Designing a nanobody against a Devosia DUF6894 protein

The target is a DUF6894 domain-containing protein from Devosia: MPTYYFNVRQVNGTTTNETYAAEFADDEAARQEAGVAIAEMGRDTASLVGAMEFEVVVTTMNGHEIARRWARFVADDYR

The starting binder is a 124-residue nanobody: QVQLVESGGGLVQAGGSLKVSCAASGRAVSDLIVAWFRQAPGKEREFVSGIGRLGFKDYADSVKGRFTISRDNTKNTVSLQMDSLKPEDTAVYYCAATLDRSIDFAKLGDYDYWGQGTQVTVSS

This is the structural model for those sequences.
Amino acid sequence: MPTYYFNVRQVNGTTTNETYAAEFADDEAARQEAGVAIAEMGRDTASLVGAMEFEVVVTTMNGHEIARRWARFVADDYR
Amino acid sequence: QVQLVESGGGLVQAGGSLKVSCAASGRAVSDLIVAWFRQAPGKEREFVSGIGRLGFKDYADSVKGRFTISRDNTKNTVSLQMDSLKPEDTAVYYCAATLDRSIDFAKLGDYDYWGQGTQVTVSS
């Protein structure tokens, strides 16, 4: 199964990056995983107040970018 | 210096559910990339699921849709909820972690800290 690289970025004042390698059957499976990941990361931050921005970029072993997913989540509590 | 302790293993019937937990000490679990691996008798240790510090999650194809990894920063734990268990899921489950910023989730050598394992047995 081909290897894909997921560059995961979070911005909330400072930028943090992580890169993960994982194997998927094909490009479409890897693209779908990036979409799932963005949704799950948003769900995981649902109880946090403030603005969060996440980005997942998927590249092949040859360095070709095949997907980019990003989302901005904003939650305001008036406490 | 990070220490990892697994708990929650046991015997369960096929189709059942079980939750294993990995308690971290020495560092906040939010600073770690954490993964679950498993090893059945006579087999190599294999990747089950991982969670990055930013919440990126990955699953082995064989468990996708049945297992859910989660992190609890208050309890300083990473847990694996295992549903629809099959006899093929029988193994010792190991928690692994690293402080690195980039890893291959499935690569054993990318993890610096390991727990002692907890046995999960699924009877037919």

The site spans target strands, including Glu18 to Ala22, and a helical face from Glu33 to Asp44. The binder's CDR3 loop pairs backbone to backbone with target Thr19 and Ala21, CDR1 meets target Tyr20, and CDR2 reaches both strands and helix. Numbering is sequential along each chain, with no antibody scheme.

All structures and binding effects here are computed predictions, not measurements. Each step modifies the best design so far, the incumbent, and substitutions carry forward only where stated.

1. Problem: What do Gly52Arg and Gly55Pro, both in CDR2, do? Solution: Predicted affinity decreases. Binder Gly52 grazes target Glu18 and Tyr20, while Gly55 grazes target Met41 and Asp44. The variant cannot be placed reliably. Arginine may lack room, or proline may forbid a backbone shape that glycine allows.

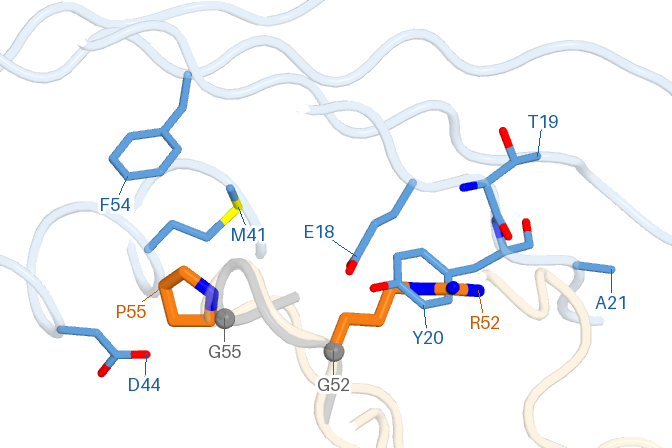
Gly52Arg and Gly55Pro are overlaid on the earlier pose near target Glu18, Tyr20, Met41 and Asp44, with old side chains gray, new ones orange and target residues blue. Only one of the repeated predictions is pictured each time, with dashes for its possible hydrogen bonds; the description keeps to bonds found in a majority of the models.

2. Problem: How do Lys57Asn in CDR2 and Arg101Trp in CDR3 fare? Solution: The pair scores below the incumbent. Binder Lys57 forms a salt bridge with target Asp44, which neutral asparagine cannot reproduce. Binder Arg101 bonds to target Thr19 through its backbone, as tryptophan could in principle. Losing the salt bridge is a plausible cause, but the new pose is uncertain.

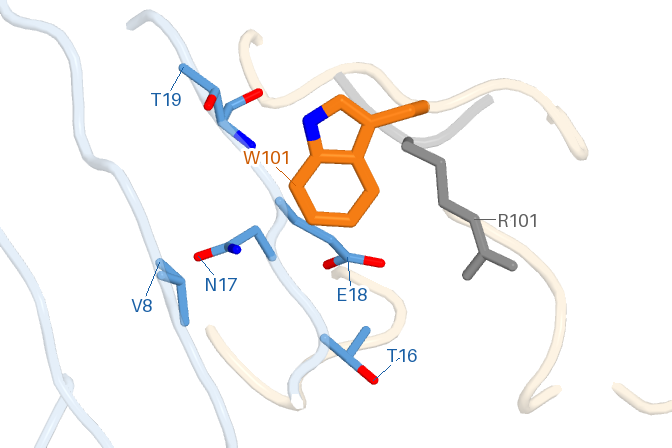
Arg101Trp is overlaid on the earlier pose beside target Thr16 to Thr19.

3. Problem: What follows from Leu54Val and Lys57Tyr in CDR2? Solution: Predicted affinity decreases. Binder Leu54 rests against target Val8, Arg9, Gln10, Thr16 and Glu18. The shorter valine may underfill that space, while tyrosine removes the charge facing target Asp44. No dependable pose emerges, and either could be responsible.

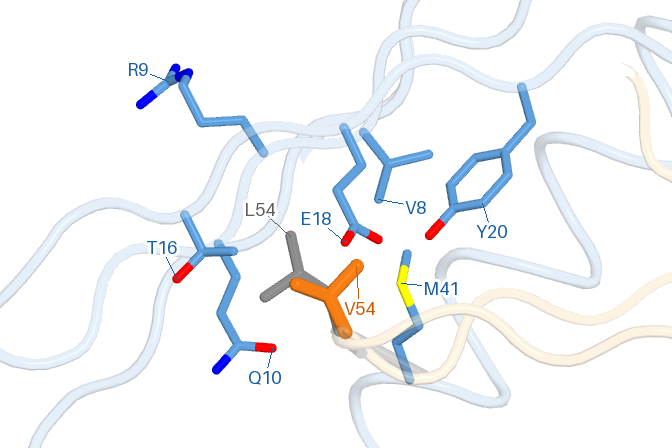
Leu54Val is shown with target Val8, Arg9, Gln10, Thr16 and Glu18.

4. Problem: What is the effect of Leu108Pro in CDR3? Solution: The variant scores about level with the incumbent, which stays. Neither residue makes lasting contact with the target, probably explaining why even a rigid proline matters little.

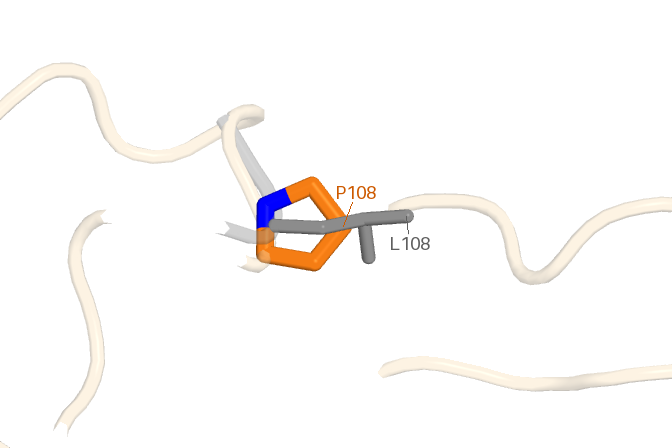
Leu108Pro is shown with no target residue near enough to draw.

5. Problem: How do Val29Ser in CDR1 and Lys57Arg in CDR2 perform? Solution: Predicted affinity is about unchanged. Binder position 29 has no steady target contact either way. Binder Arg57 keeps the salt bridge to target Asp44 and adds packing against Glu40, but remains near the target's positive Arg43. The added contact brings no evident net gain.

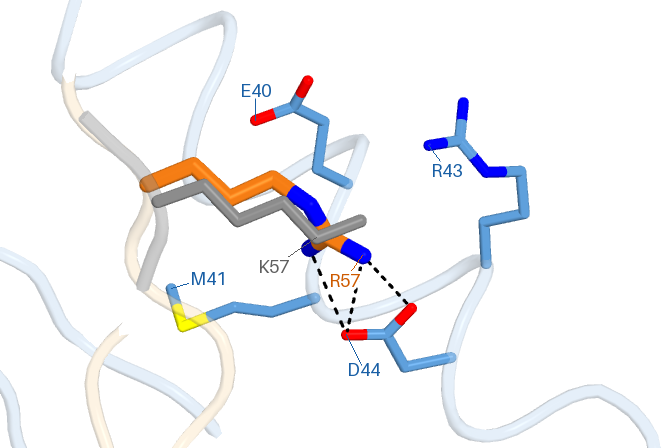
Lys57Arg is shown with target Glu40, Arg43 and Asp44.

6. Problem: What does Leu54Arg in CDR2 do alone? Solution: Predicted affinity decreases sharply. Leucine's packing around target Val8 and Arg9 gives way to an unsettled pose. The likely reason is that a long, charged side chain suits this snug position poorly, especially beside another arginine.

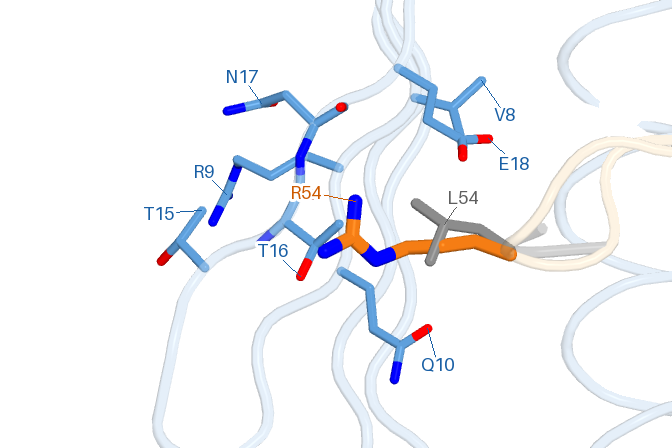
Leu54Arg is overlaid on the earlier pose near target Val8, Arg9 and Gln10.

7. Problem: What comes of Gly55Val in CDR2 with Arg101Ser in CDR3? Solution: The variant scores below the incumbent. Its placement is unreliable, so explanations are tentative. Valine may crowd target Met41 and Asp44 or strain the loop, while serine removes a positive charge near target Glu18.

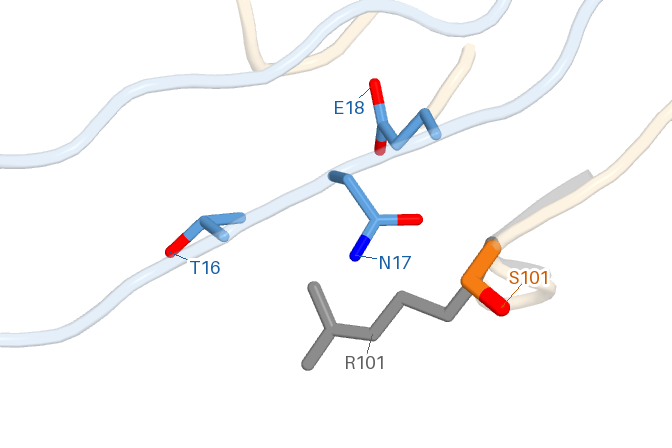
Arg101Ser is shown with target Thr16, Asn17 and Glu18.

8. Problem: How do Gly55Arg in CDR2 and Ile103Tyr in CDR3 fare? Solution: Predicted affinity decreases. Binder Ile103 lies against target Tyr20 and makes backbone hydrogen bonds to Thr19 and Ala21; the variant has no clear pose. Tyrosine's bulk may disturb that pairing, although every replacement of binder Gly55 so far also accompanies a decrease.

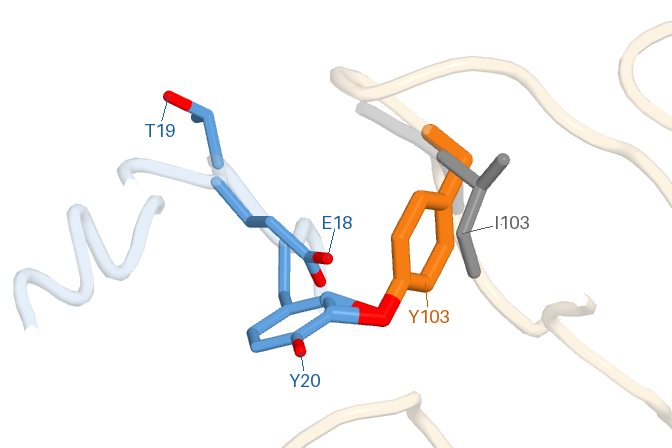
Ile103Tyr is shown with target Glu18, Thr19 and Tyr20.

9. Problem: What follows from Ile103Val and Phe105Trp in CDR3? Solution: Predicted affinity increases, and both substitutions carry forward. Binder Val103 preserves isoleucine's contacts. Binder Trp105 still touches target Tyr20 and adds a backbone hydrogen bond with Ala21. Valine favors strand geometry and the larger ring may steady the pairing, but their contributions cannot be separated.

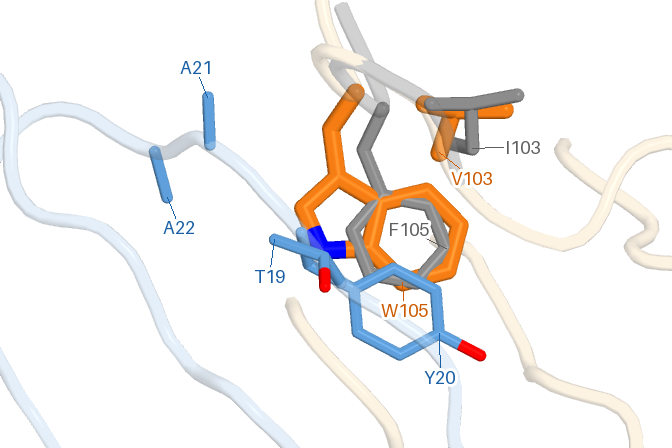
Ile103Val and Phe105Trp are shown along target Thr19 to Ala22.

10. Problem: What do Ile33Gln in CDR1 and Arg101Tyr in CDR3 do? Solution: They score far below the incumbent. Binder Ile33 gives target Tyr20 a hydrophobic neighbor, a role that polar glutamine probably fills poorly. Tyrosine at 101 might also upset the backbone pairing with target Thr19. There is no trustworthy pose to check either idea.

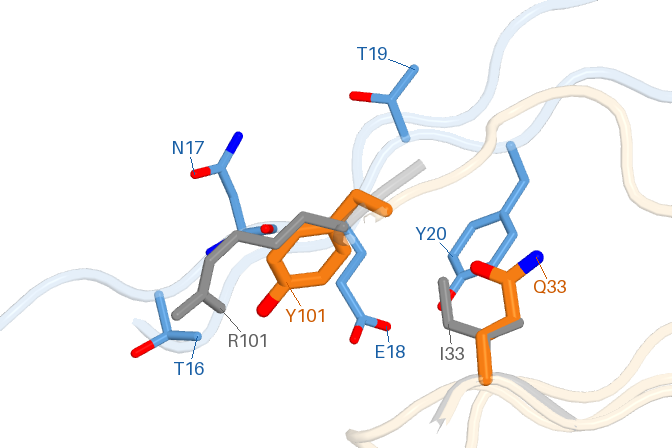
Ile33Gln and Arg101Tyr are overlaid on the earlier pose beside target Thr16 to Tyr20.

11. Problem: How do Lys57Glu in CDR2 and Val103Asn in CDR3 perform? Solution: Predicted affinity decreases steeply, and the pose is unresolved. Glutamate would face target Asp44 with the same charge, turning attraction into repulsion. Asparagine would replace a hydrophobic contact with target Tyr20 and is less suited to a strand. Both may contribute.

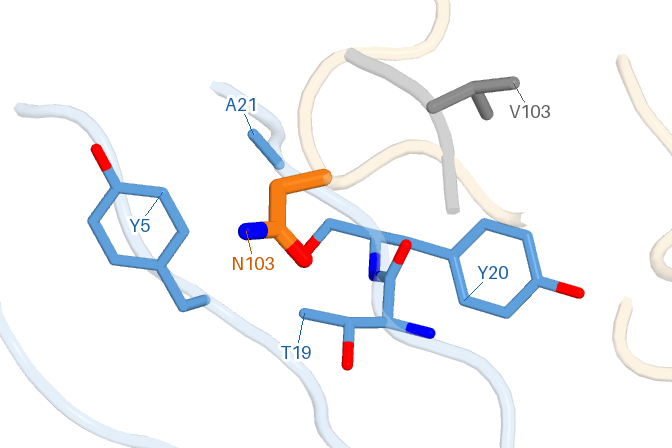
Val103Asn is overlaid on the earlier pose near target Thr19, Tyr20 and Ala21.

12. Problem: What comes of Lys57Arg in CDR2 with Asp100Ser in CDR3? Solution: The variant scores above the incumbent and replaces it. Binder Arg57 again meets target Glu40 and bridges to Asp44, while position 100 has no lasting contact before or after. Binder Phe56 gains target Met41 and Val56, and target Thr16 trades packing with binder Leu54 for a hydrogen bond from Arg101. Lys57Arg gives no gain with its partner in step 5, so Ser100 may help indirectly, but neither substitution is isolated.

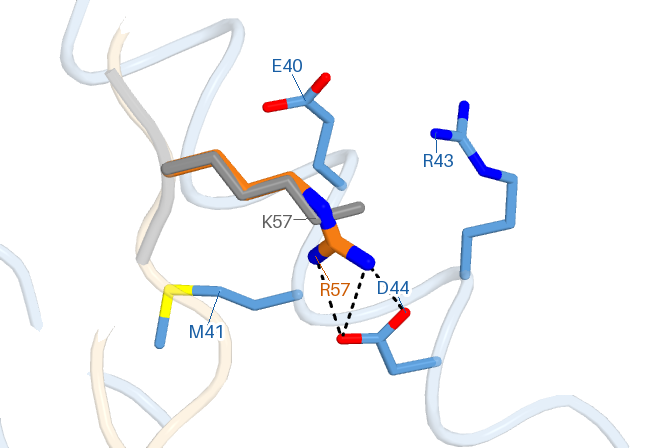
Lys57Arg is shown beside target Glu40, Met41, Arg43 and Asp44.

13. Problem: What is the effect of Arg53Glu in CDR2 with Asp104Trp in CDR3? Solution: A large decrease in predicted affinity follows. Binder Arg53 holds target Glu18 through packing, a backbone hydrogen bond and a salt bridge, so reversing its charge probably causes repulsion. Tryptophan may also fit poorly where aspartate touches target Ala21. The variant's own contacts are undetermined.

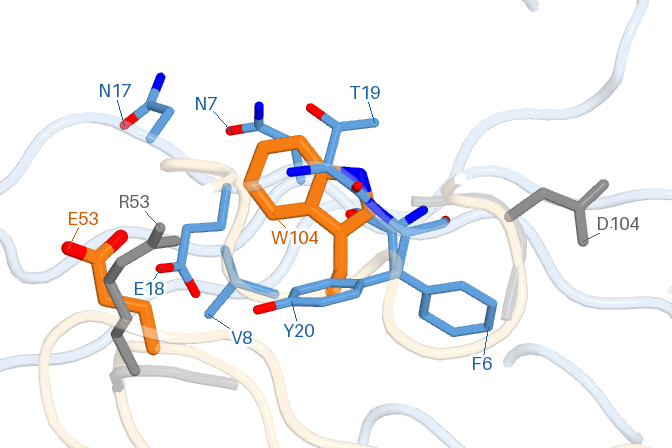
Arg53Glu and Asp104Trp are overlaid on the earlier pose near target Val8 and Asn17 to Tyr20.

14. Problem: What does Asp58His in CDR2 do alone? Solution: Predicted affinity increases, making this the incumbent. Binder Asp58 sits near target Glu33, negative against negative. Histidine instead hydrogen-bonds to that glutamate and lays its ring against target Ala22 and Phe24. Relieved repulsion and new packing probably both help, despite binder Arg101 losing its packing against target Thr16.

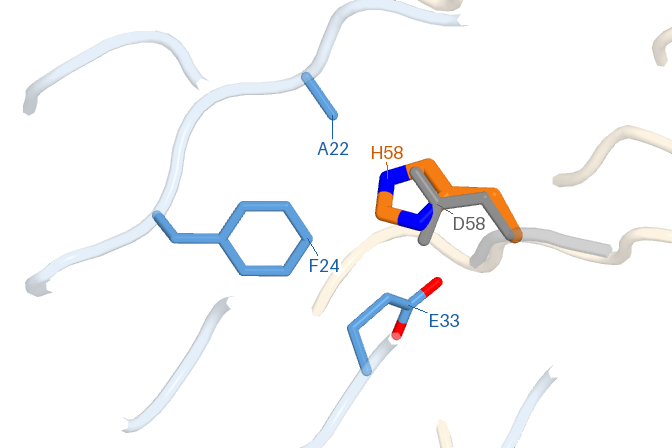
Asp58His is shown with target Ala22, Phe24 and Glu33.

15. Problem: How do Arg57Lys in CDR2 and Trp105Phe in CDR3 fare? Solution: These reversions score below the incumbent. Lysine only brushes target Glu33, Glu40 and Asp44, losing arginine's salt bridge. Binder Phe56 loses target Met41 and Val56, and framework Lys64 loses a salt bridge to target Glu33, though binder Leu54 regains target Glu18. Phenylalanine keeps tryptophan's contacts, including the backbone bond, so position 57 is the likelier cause.

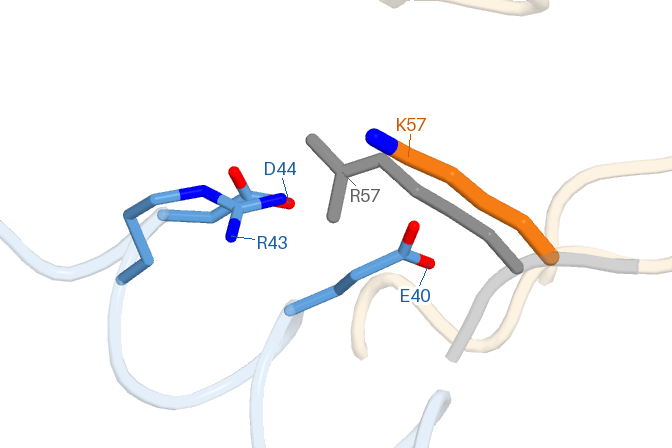
Arg57Lys is shown with target Glu40, Arg43 and Asp44.

16. Problem: What follows from Leu54Trp and His58Tyr in CDR2? Solution: The pair scores far below the incumbent and yields no convincing pose. Tryptophan may be too large for leucine's place against target Val8 and Arg9, and tyrosine may not reproduce histidine's bond to target Glu33. The other losses at binder position 54 suggest a close fit to leucine.

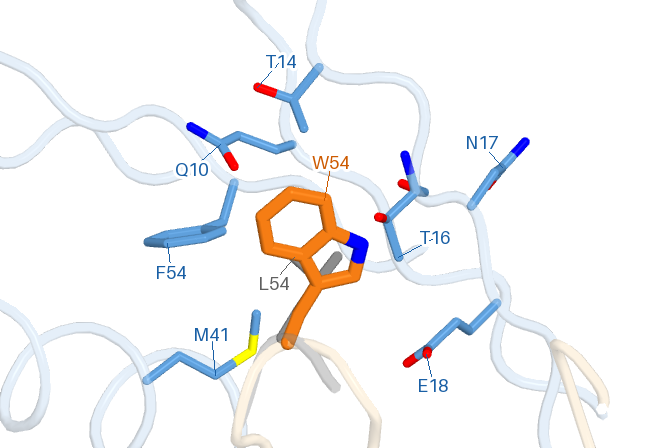
Leu54Trp is overlaid on the earlier pose near target Gln10, Thr16, Glu18 and Met41.

17. Problem: What do Ser102Tyr and Asp104Met in CDR3 do? Solution: Predicted affinity holds about steady, and neither is kept. Binder Tyr102 retains serine's contact with target Thr19 and adds Tyr5 and Ala21. Methionine touches target Ala21 as aspartate does. The bridge from binder Lys64 to target Glu33 disappears, perhaps offsetting the added packing.

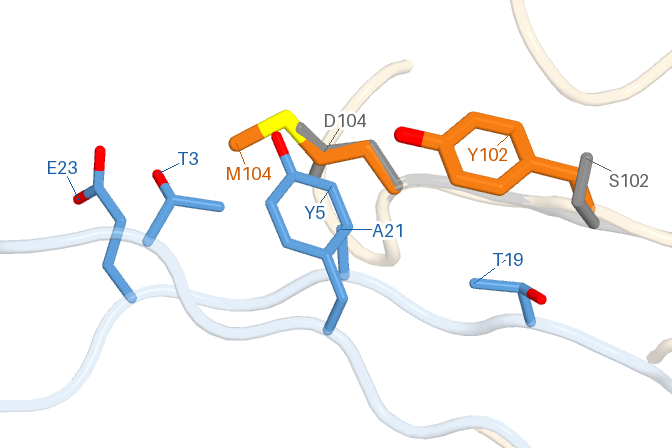
Ser102Tyr and Asp104Met are shown with target Tyr5, Thr19 and Ala21.

18. Problem: How do His58Arg in CDR2 and Arg101His in CDR3 perform? Solution: They roughly tie with the incumbent, which stays. Binder Arg58 keeps the packing against target Ala22 and Phe24 and forms a salt bridge with Glu33. Binder His101 keeps the backbone bond to target Thr19 and adds packing and a hydrogen bond with Glu18, which loses its backbone bond with binder Arg53. These changes may cancel.

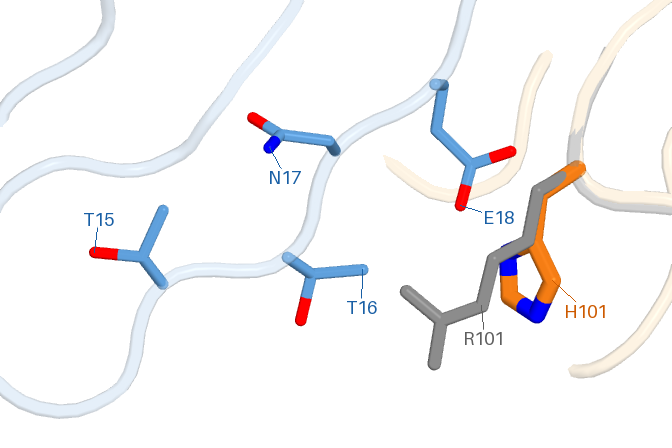
Arg101His is shown beside target Thr15 to Glu18.

The best design comes from step 14, carries Lys57Arg, Asp58His, Asp100Ser, Ile103Val and Phe105Trp, and scores far above the start in predicted affinity: QVQLVESGGGLVQAGGSLKVSCAASGRAVSDLIVAWFRQAPGKEREFVSGIGRLGFRHYADSVKGRFTISRDNTKNTVSLQMDSLKPEDTAVYYCAATLSRSVDWAKLGDYDYWGQGTQVTVSS

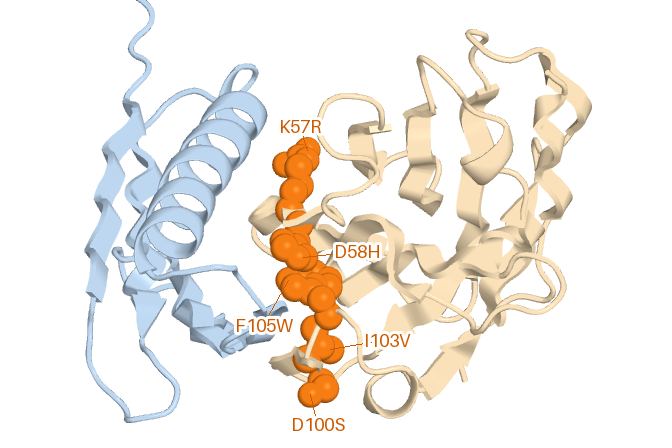
The final complex is shown with the target pale blue, the binder pale orange and side chains that differ from the start as orange spheres.

The predictions favor a binder that pairs with the target's strand while gripping its helix. Binder positions 101, 103 and 105 supply backbone hydrogen bonds to target Thr19 and Ala21. Hydrophobic binder residues Ile33, Phe56, Val103 and Trp105 gather around target Tyr20, and Phe56, never varied, also reaches the helix. Leucine is preferred at binder position 54, against target Val8 and Arg9.

The target's acidic residues call for complementary partners: binder Arg53 for Glu18, Arg57 for Asp44, and His58, or apparently arginine, alongside Lys64 for Glu33. Extra bulk at binder positions 102 and 104 shows no predicted benefit.

The predictions argue against acidic side chains at binder positions 53, 57 and 58, polar ones at 33 and 103, and replacing Gly52, Leu54 or Gly55. Of these warnings, only those against Arg54 and Asp58 rest on single substitutions; the rest are inferred from pairs.